Client: The target is an NrtR DNA-binding winged helix domain-containing protein from Pseudomonadota: MPVDELKNYSLAFDHEKIITAALHRLRQKTMYSLLPVYCLPETFTHGQLLEATEVILGQSIQRKSLIRRFEASGMFEDTGESVATGTRKARLWRRKPNVDFHFFSRNLLTD

The starting binder is an antibody Fv: VH: EVQLQESGAELMKPGASVKISCKATGYTFTKYDIEWIKQRPGHSLEWIGEIEVSDGEGYYNEKVKGKVTFTADASSNTAYMQLSSLTSEDSAVYYCAREDSYGAYWGQGTTLTVSS VL: DIELTQSPATLSVTPGDSVSLSCRASQSVLDELHWYQQKSHESPRLLIKYITESASGIPSRFSGSGSGTDFTLSINSVETEDFGVYFCQQQFLSPVTFGGGTKLDIK

Predicted starting complex, target first:
């Protein structure tokens, strides 16, 4: 369900405030981490990660910015397999075993 | 040494199509994306989009939707940008570029002039 | 689209002067703010990446600072080869956008 449609449901006032606060926290965490990967199958493409990230943020982000953060994280490995995406093939990735989730602090260092 | 060599200047009529090339040397062509940037005389730079060379997928600025197509040919280490339905607004210098952790590498630019 | 507003549009200085060029983003671009120099009839040259990091081969007189939406390129003791146009660029939000530029002229 798209997150914007949650506001159209007749929710109790407290529940609406809780949902809005949760969305804000999710968006903040998504800006500083690869948290959207937990919305994806065990194997996934860079395109799937980009789409999930953009849905959560409600904004289009630069693919290169996401890929740089993805590669810098050290959390993922190439499966050696690909999946068809229209007329092209996209590489499939998965989380490495026994690698902890990582928050980026780069943005905080600039302040 | 990383180099991007673009095709030569083009003089075109309105309504035509043109294909600008960007030949890459000095690195593994399929390892890096190629970006395309437009600059009209006396104006700032405008990002057109990029091609993921490894799989041929293009990512475009919405402002150029339907106008621009990116392709790449790994056998010749060359990326291409095709512009269609040319107008005077397409008159500009077009750059290809590639970046990595050390810096950015730009082609020399291709001047496109569209005049009736 | 993220607007990057650069000021001043033109800055006239004498070699040896120190200057600061401003770039303001219409919303946060995290650390994805970069600076380019372009001399007449040349391709852009990357100077500073990620707000503060010098690109390879860039003289130490160039430095960047700022955060969030407000960014500065500083040139300490301008040299004659520094005259040209300076652009800021953001790469966090799509599409990639550039500022309108600051022209650094000799006085």
């Amino acid at each position: 369900m798209p997150v914007d449609e949650l506001k159209n449901y007749s929710l109790a006032f407290d529940h609406e405030k809780i949902i809005t606060a949760a969305l804000h926290r999710l968006r903040q965490k998504t800006m500083y981490s690869l948290l959207p990967v937990y919305c994806l199958p065990e194997t996934f493409t860079h395109g799937q990660l980009l789409e999930a990230t953009e849905v959560i943020l409600g904004q289009s982000i630069q693919r290169k910015s996401l890929i740089r953060r993805f590669e810098a994280s050290g959390m993922f490995e190439d499966t050696g397999e690909s999946v068809a995406t229209g007329t092209r093939k996209a590489r499939l990735w998965r989380r490495k075993p026994n690698v902890d989730f990582h928050f980026f602090s780069r943005n905080l260092l600039t302040d | 040494e990383v180099q991007l060599q673009e095709s030569g200047a083009e003089l075109m009529k309105p309504g035509a199509s043109v294909k600008i090339s960007c030949k890459a040397t000095g690195y593994t062509f399929t390892k890096y994306d190629i970006e395309w940037i437009k600059q009209r005389p006396g104006h700032s730079l405008e990002w057109i989009g990029e091609i993921e060379v490894s799989d041929g997928e293009g990512y475009y600025n919405e402002k150029v939707k339907g106008k621009v197509t990116f392709t790449a040919d790994a056998s010749s280490n060359t990326a291409y940008m095709q512009l269609s339905s040319l107008t005077s607004e397409d008159s500009a210098v077009y750059y290809c570029a590639r970046e990595d952790s050390y810096g950015a590498y730009w082609g020399q630019g291709t001047t496109l002039t569209v005049s009736s | 689209d993220i607007e990057l507003t650069q000021s001043p549009a033109t800055l006239s200085v004498t070699p040896g002067d120190s200057v600061s060029l401003s770039c303001r983003a219409s919303q946060s671009v995290l650390d994805e703010l970069h600076w380019y120099q372009q001399k007449s009839h040349e391709s852009p040259r990357l100077l500073i990446k990620y707000i503060t990091e010098s690109a390879s081969g860039i003289p130490s007189r160039f430095s960047g600072s700022g955060s969030g939406t407000d960014f500065t390129l500083s040139i300490n003791s301008v040299e004659t080869e520094d005259f040209g146009v300076y652009f800021c660029q953001q790469q966090f939000l799509s599409p990639v956008t550039f500022g309108g530029g600051t022209k650094l002229d000799i006085k």

Where do they meet?

Consultant: Every structure and binding outcome here is a computational prediction, not a measurement. Numbering is sequential along each chain.

The target presents a basic helix carrying R63, K64, R68 and R69, with R88 and K89 on a strand. Acidic heavy-chain residues pair with target R63 and K64. The light chain lies along the target's Q59 to Q62 loop and also reaches its M31, S65, R68, R69 and R106.

Client: What happens with E to F at heavy-chain position 99 and E to D at light-chain position 32?

Consultant: Predicted binding is reduced, so the starting design remains the current lead. Heavy-chain E99 forms a salt bridge with target K64, while light-chain E32 pairs with target R68 and R69 and hydrogen-bonds to S65. The variant has no reliable placement. The bulky ring or the shorter acid could be responsible.

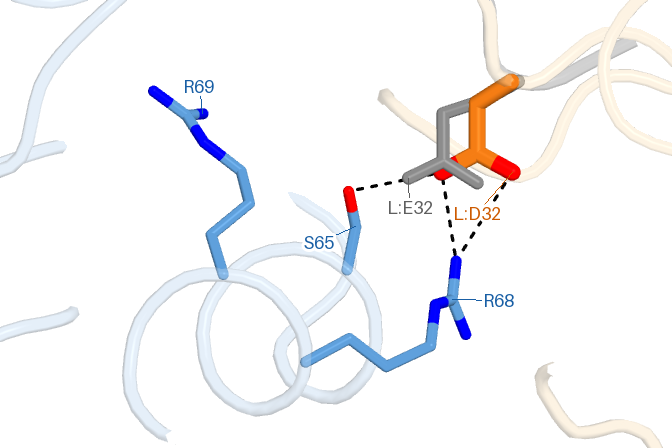
Light-chain E to D at position 32 beside target S65, R68 and R69, with the old side chain gray, the new one orange and target residues blue. Here and below, any dashes link polar atoms that lie close in one sampled model; only those that persist from model to model count as bonds in the text.

Client: And L to F at position 30 with F to Y at position 92, both light-chain?

Consultant: This variant ranks lower and is set aside. Light-chain L30 rests against target M31, and light-chain F92 against target I61. These nonpolar contacts may not accommodate extra bulk or a hydroxyl, but the new geometry is too uncertain to tell.

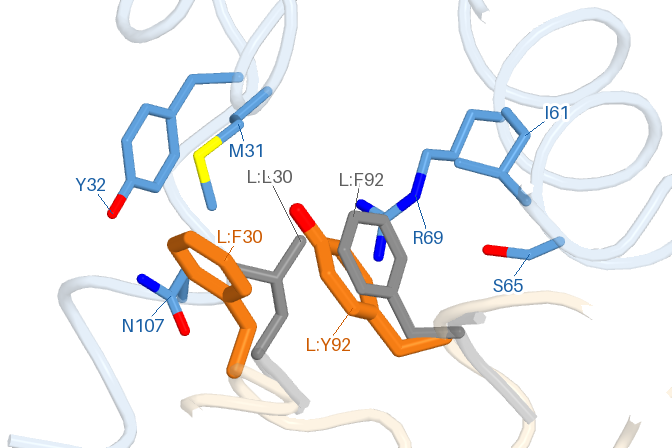
Light-chain L to F at position 30 and F to Y at position 92, overlaid on the earlier pose near target M31, Y32, I61 and R69.

Client: What about light-chain L to I at position 30 and L to Y at position 93?

Consultant: Predicted binding is improved, making this the current lead. Light-chain I30 keeps the contact with target M31 and adds Y32 and R69. Light-chain Y93 keeps target Q59 and adds I61. Elsewhere, light-chain F92 gains target L57, and heavy-chain E57 meets target R88. Fuller coverage of the nonpolar patch probably helps, though neither substitution can be credited alone.

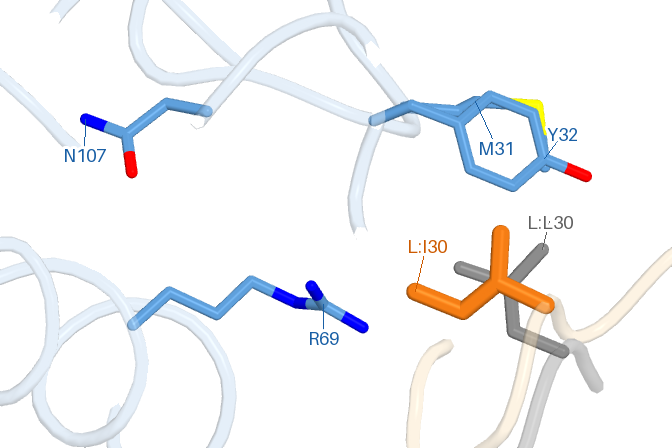
Light-chain L to I at position 30, with target M31, Y32, R69 and N107.

Client: How does G to L at heavy-chain position 56 fare with P to I at light-chain position 95?

Consultant: It underperforms badly in silico, and the lead stands. Heavy-chain G56 only grazes target R88, as light-chain P95 does target Q62, so contacts do not explain the drop. The variant cannot be placed confidently. Glycine and proline have unusual backbone preferences, and replacing them may distort the binding loops.

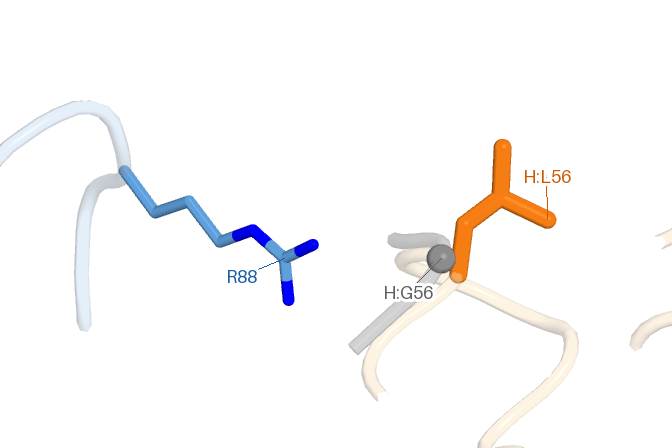
Heavy-chain G to L at position 56, with target R88.

Client: What does D to W at heavy-chain position 55 do?

Consultant: It is expected to enhance affinity and joins the current lead. Heavy-chain D55 lies against target R88 and forms a salt bridge with it. Tryptophan gives up that pairing but covers both target R88 and K89, while heavy-chain E57 loses its packing against R88. Arginine and lysine have long hydrocarbon stems, which plausibly suit a broad aromatic ring.

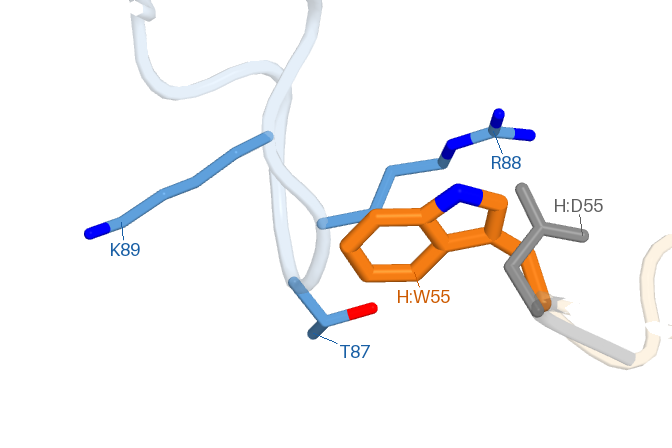
Heavy-chain D to W at position 55, with target T87, R88 and K89.

Client: And E to I at heavy-chain position 35, plus S to F at light-chain position 94?

Consultant: Predicted binding is greatly reduced, and neither is kept. Heavy-chain E35 pairs with target K64. Light-chain S94 nestles against target S60 and I61, hydrogen-bonding to the S60 backbone and to Q62. No dependable arrangement emerges for the variant. Phenylalanine may crowd that loop, although the missing acid could also contribute.

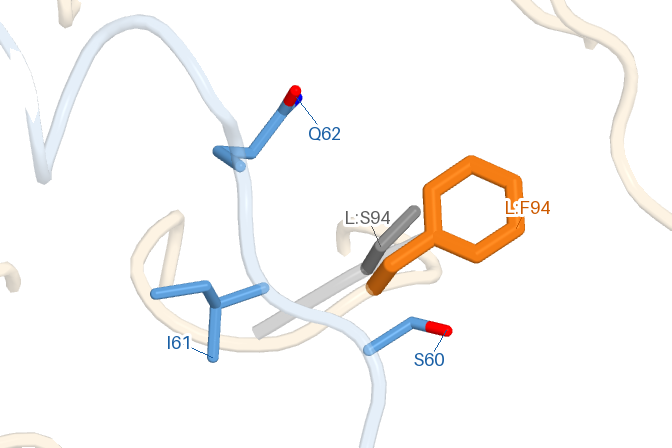
Light-chain S to F at position 94, with target S60, I61 and Q62.

Client: What about F to L at light-chain position 92?

Consultant: That variant is predicted to bind far more weakly, so phenylalanine stays. Leucine preserves the backbone hydrogen bond to target Q62 but loses the ring's packing against target L57, I61 and R69. Light-chain S28 also loses its hydrogen bond to target Y32. A salt bridge gained between light-chain E32 and target R69 does not compensate, which suggests that the ring's fit is central.

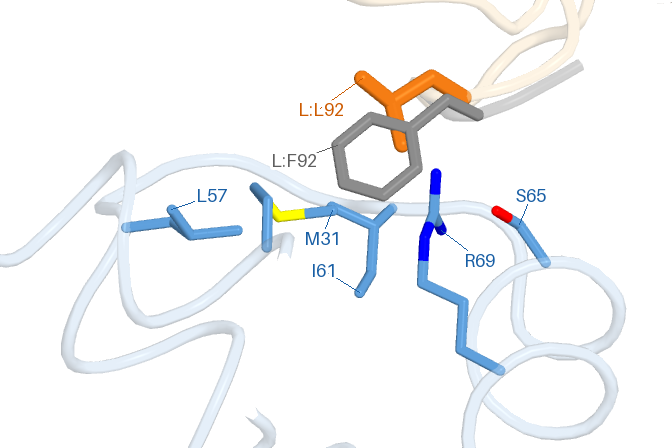
Light-chain F to L at position 92, with target M31, L57, I61 and R69.

Client: How about S to R at heavy-chain position 101 and Q to R at light-chain position 91?

Consultant: The pair ranks higher and enters the current lead. Heavy-chain S101 has no stable contact, and its replacement only brushes target R68 and D111. Light-chain Q91 skims target Q62 and S65, whereas arginine there sits near the similarly charged target K64.

Target K64 trades its salt bridge with heavy-chain E35 for one with heavy-chain D33, and light-chain S94 gains a hydrogen bond to the target's I61 backbone. Target R68 loses its pairing with light-chain E32 and its packing with light-chain Y50, and now lies near light-chain K49. These mixed changes do not clearly explain the gain.

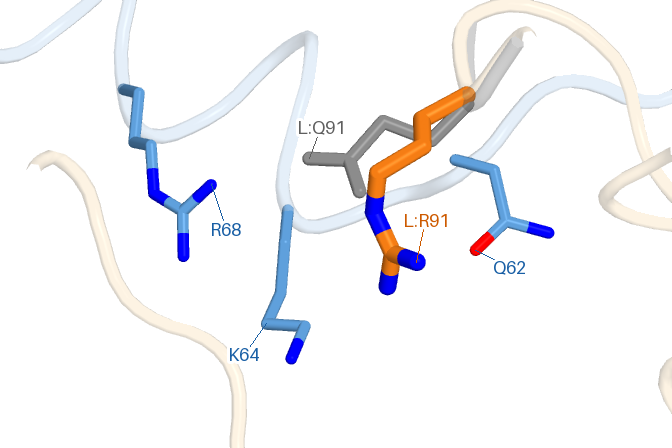
Light-chain Q to R at position 91, with target Q62, K64 and R68.

Client: What comes of light-chain E to D at position 32 with Y to K at position 93?

Consultant: The variant ranks far lower and is dropped. In the lead, light-chain E32 hydrogen-bonds to target S65, and light-chain Y93 covers target M31, Q59 and I61. Without a trustworthy structure, I can only infer that aspartate may fall short, or that lysine poorly replaces a ring on this uncharged patch.

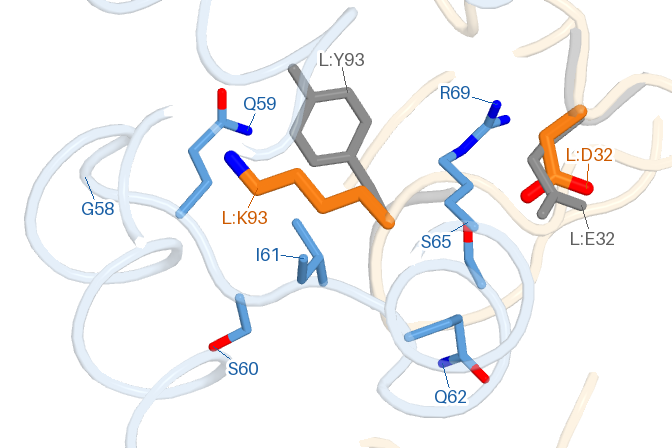
Light-chain E to D at position 32 and Y to K at position 93, overlaid on the earlier pose near target Q59, I61, S65 and R69.

Client: And heavy-chain D to N at position 33 with E to Y at position 99?

Consultant: Together they are expected to reduce affinity sharply, so the lead holds. Heavy-chain D33 pairs with target R63 and K64, and heavy-chain E99 with target K64 and R68. The variant's position is unresolved. It removes negative charge and adds bulk beside the basic helix, and either might matter.

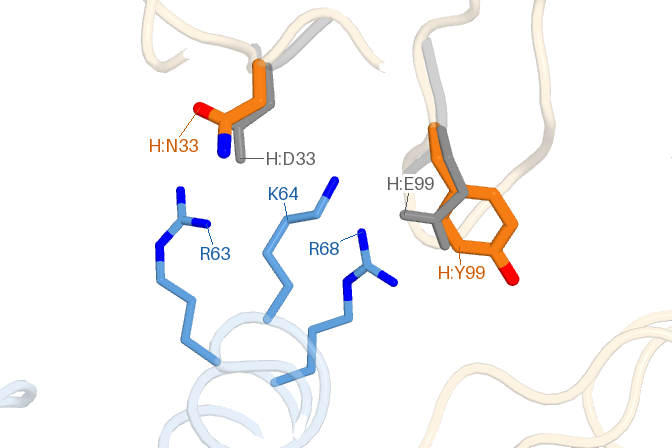
Heavy-chain D to N at position 33 and E to Y at position 99, overlaid on the earlier pose near target R63, K64 and R68.

Client: What does Y to R at light-chain position 93 do?

Consultant: Predicted binding falls steeply, and tyrosine is retained. No convincing complex shows what replaces its contacts with target M31, Q59 and I61. A flexible, positive side chain probably suits this partly nonpolar surface poorly.

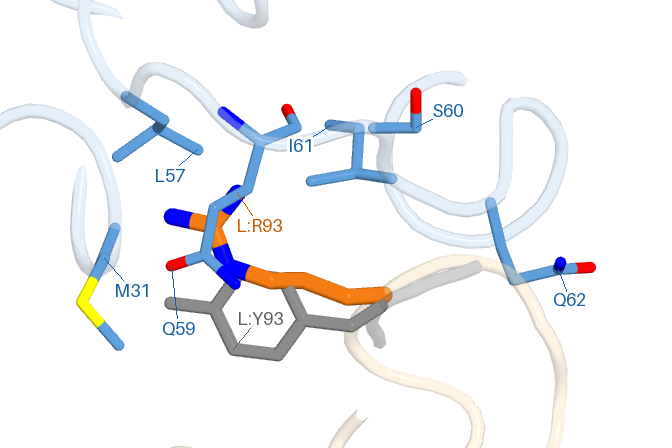
Light-chain Y to R at position 93, overlaid on the earlier pose near target M31, Q59 and I61.

Client: How does E to T at heavy-chain position 99 fare?

Consultant: Predicted binding is essentially unchanged, and the lead keeps glutamate. Threonine exchanges the salt bridges to target K64 and R68 for a backbone hydrogen bond with K64. Meanwhile, target R68 pairs with light-chain D31 and E32 and rests against light-chain Y50. This acid therefore seems replaceable, pointing to bulk or the accompanying substitutions in the earlier aromatic variants.

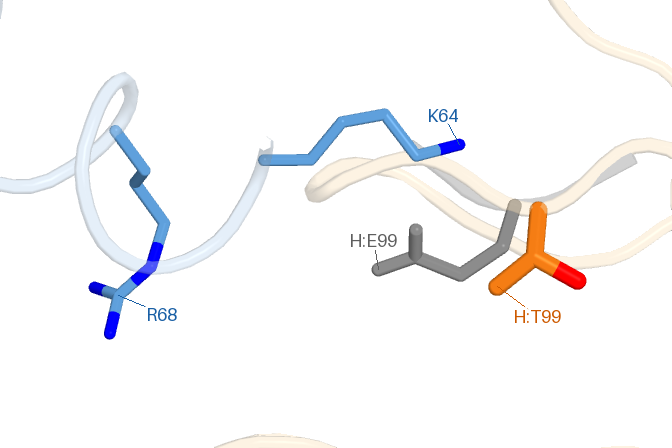
Heavy-chain E to T at position 99, with target K64 and R68.

Client: And K to W at light-chain position 49, in the framework?

Consultant: It underperforms in silico, so lysine stays. Light-chain K49 puts a positive charge near target R68. Tryptophan removes that charge but makes no lasting target contact, while light-chain E32 regains its salt bridge to R68. These apparently helpful changes leave the loss unexplained.

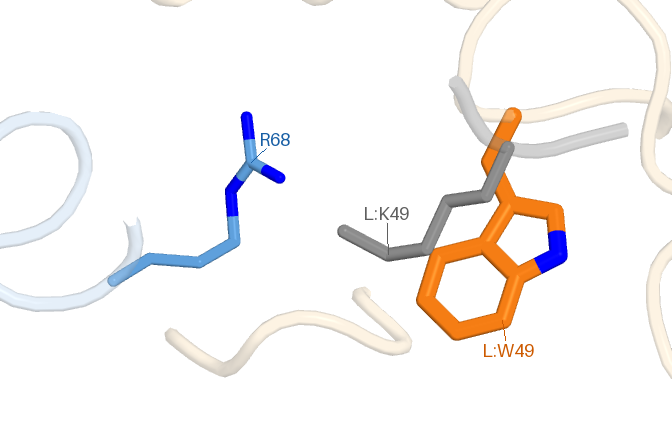
Light-chain K to W at position 49, with target R68.

Client: What about S to A at light-chain position 28?

Consultant: It ranks about level with the current lead and is not adopted. Serine hydrogen-bonds to target Y32, whereas alanine makes only glancing contact with target M31 and Y32. That bond appears to contribute little.

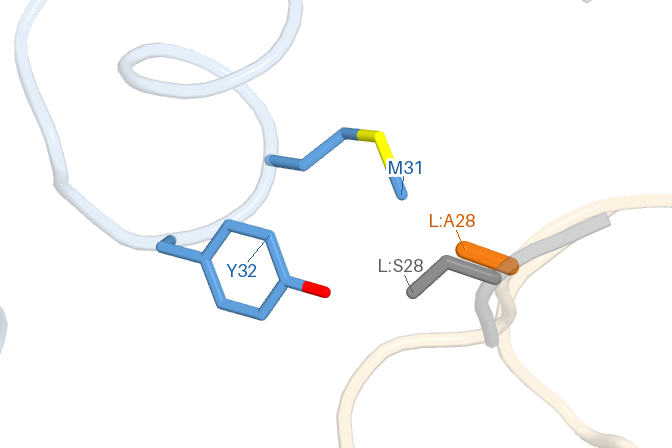
Light-chain S to A at position 28, with target M31 and Y32.

Client: What happens with light-chain I to L at position 30 and Y to A at position 93?

Consultant: This variant is predicted to bind more weakly, leaving the lead in place. Light-chain L30 holds target M31 and Y32 but loses R69. Alanine gives up tyrosine's packing against target M31, Q59 and I61 and scarcely reaches the loop. Light-chain F92 also loses target L57. Thinner packing is the likely cause, with each substitution's share unknown.

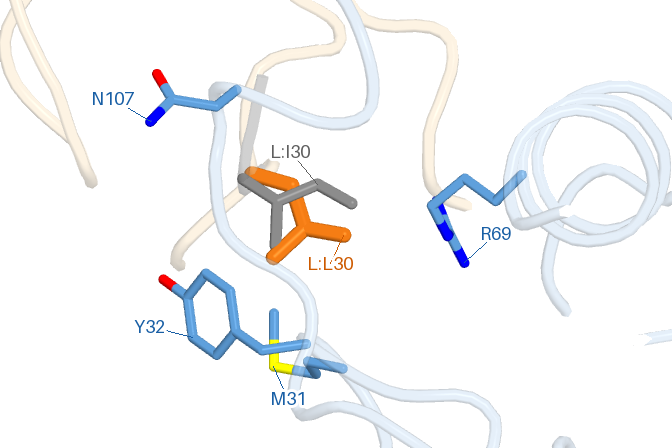
Light-chain I to L at position 30, with target M31, Y32, R69 and N107.

Client: And D to Q at heavy-chain position 100 with S to D at light-chain position 94?

Consultant: Predicted binding is reduced, and neither carries forward. Heavy-chain position 100 loses its faint contact with target R68. Light-chain D94 keeps most of serine's interactions, but not the hydrogen bond to the target's I61 backbone. Target R68 also switches from heavy-chain E99 to light-chain D31 and E32. The missing hydrogen bond may matter, though this pair cannot establish that.

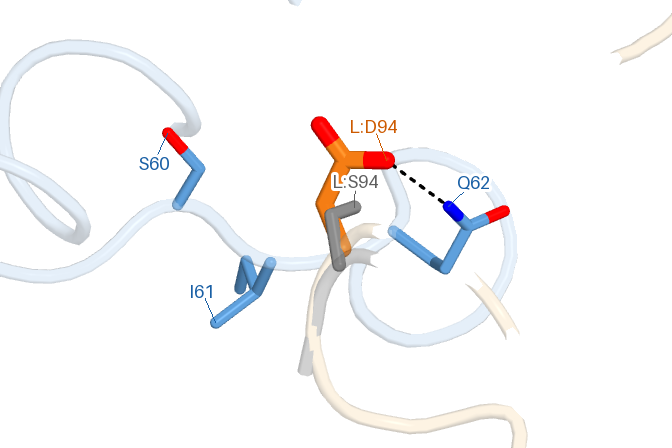
Light-chain S to D at position 94, with target S60, I61 and Q62.

Client: How about Y to H at light-chain position 93?

Consultant: It ranks much lower, so tyrosine remains. The variant has no well-defined binding geometry. Histidine is aromatic but smaller and more polar, and may be unable to reproduce tyrosine's packing against target M31, Q59 and I61.

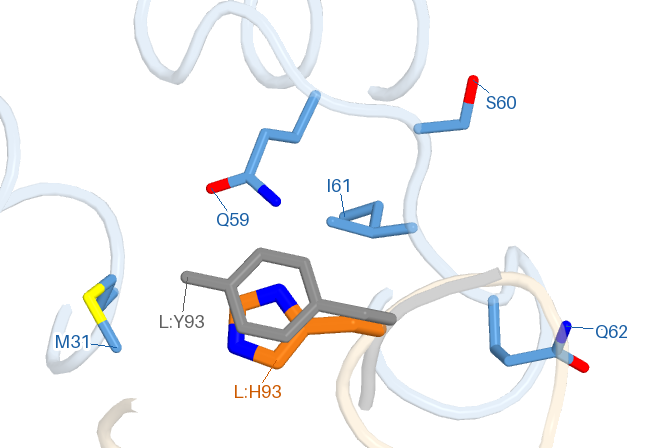
Light-chain Y to H at position 93, overlaid on the earlier pose near target M31, Q59 and I61.

Client: Which design ranks highest overall?

Consultant: The one carrying heavy-chain W55 and R101 with light-chain I30, R91 and Y93: VH: EVQLQESGAELMKPGASVKISCKATGYTFTKYDIEWIKQRPGHSLEWIGEIEVSWGEGYYNEKVKGKVTFTADASSNTAYMQLSSLTSEDSAVYYCAREDRYGAYWGQGTTLTVSS VL: DIELTQSPATLSVTPGDSVSLSCRASQSVIDELHWYQQKSHESPRLLIKYITESASGIPSRFSGSGSGTDFTLSINSVETEDFGVYFCQQRFYSPVTFGGGTKLDIK

It is predicted to bind far more tightly than the start, with moderate confidence in the modelled interface.

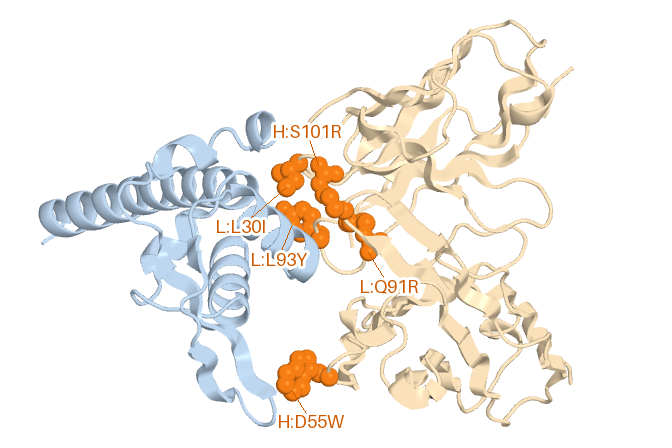
The whole final complex, with the target pale blue, the binder pale orange and side chains that differ from the start as orange spheres.

Client: So what does this target want from a binder?

Consultant: The predictions favor close packing over target M31, Y32, L57 and I61, supplied by a branched light-chain I30 and aromatic light-chain F92 and Y93. Beside them, a small light-chain S94 hydrogen-bonds along the target's S60 to Q62 stretch. They also favor acids facing target R63 and K64, here heavy-chain D33, E50 and E52, and a broad ring at heavy-chain position 55 against target R88. Heavy-chain position 99 tolerates threonine, and light-chain position 28 tolerates alanine.

They disfavor leucine at light-chain position 92 and basic residues or histidine at light-chain position 93. Paired substitutions also suggest caution with rings at heavy-chain position 99, bulk or charge at light-chain position 94, shortening light-chain E32, and replacing heavy-chain G56 or light-chain P95. Avoid judging by charge alone: even against this basic site, the predictions favor the heavy-chain R101 and light-chain R91 pair, and lysine over tryptophan at light-chain position 49.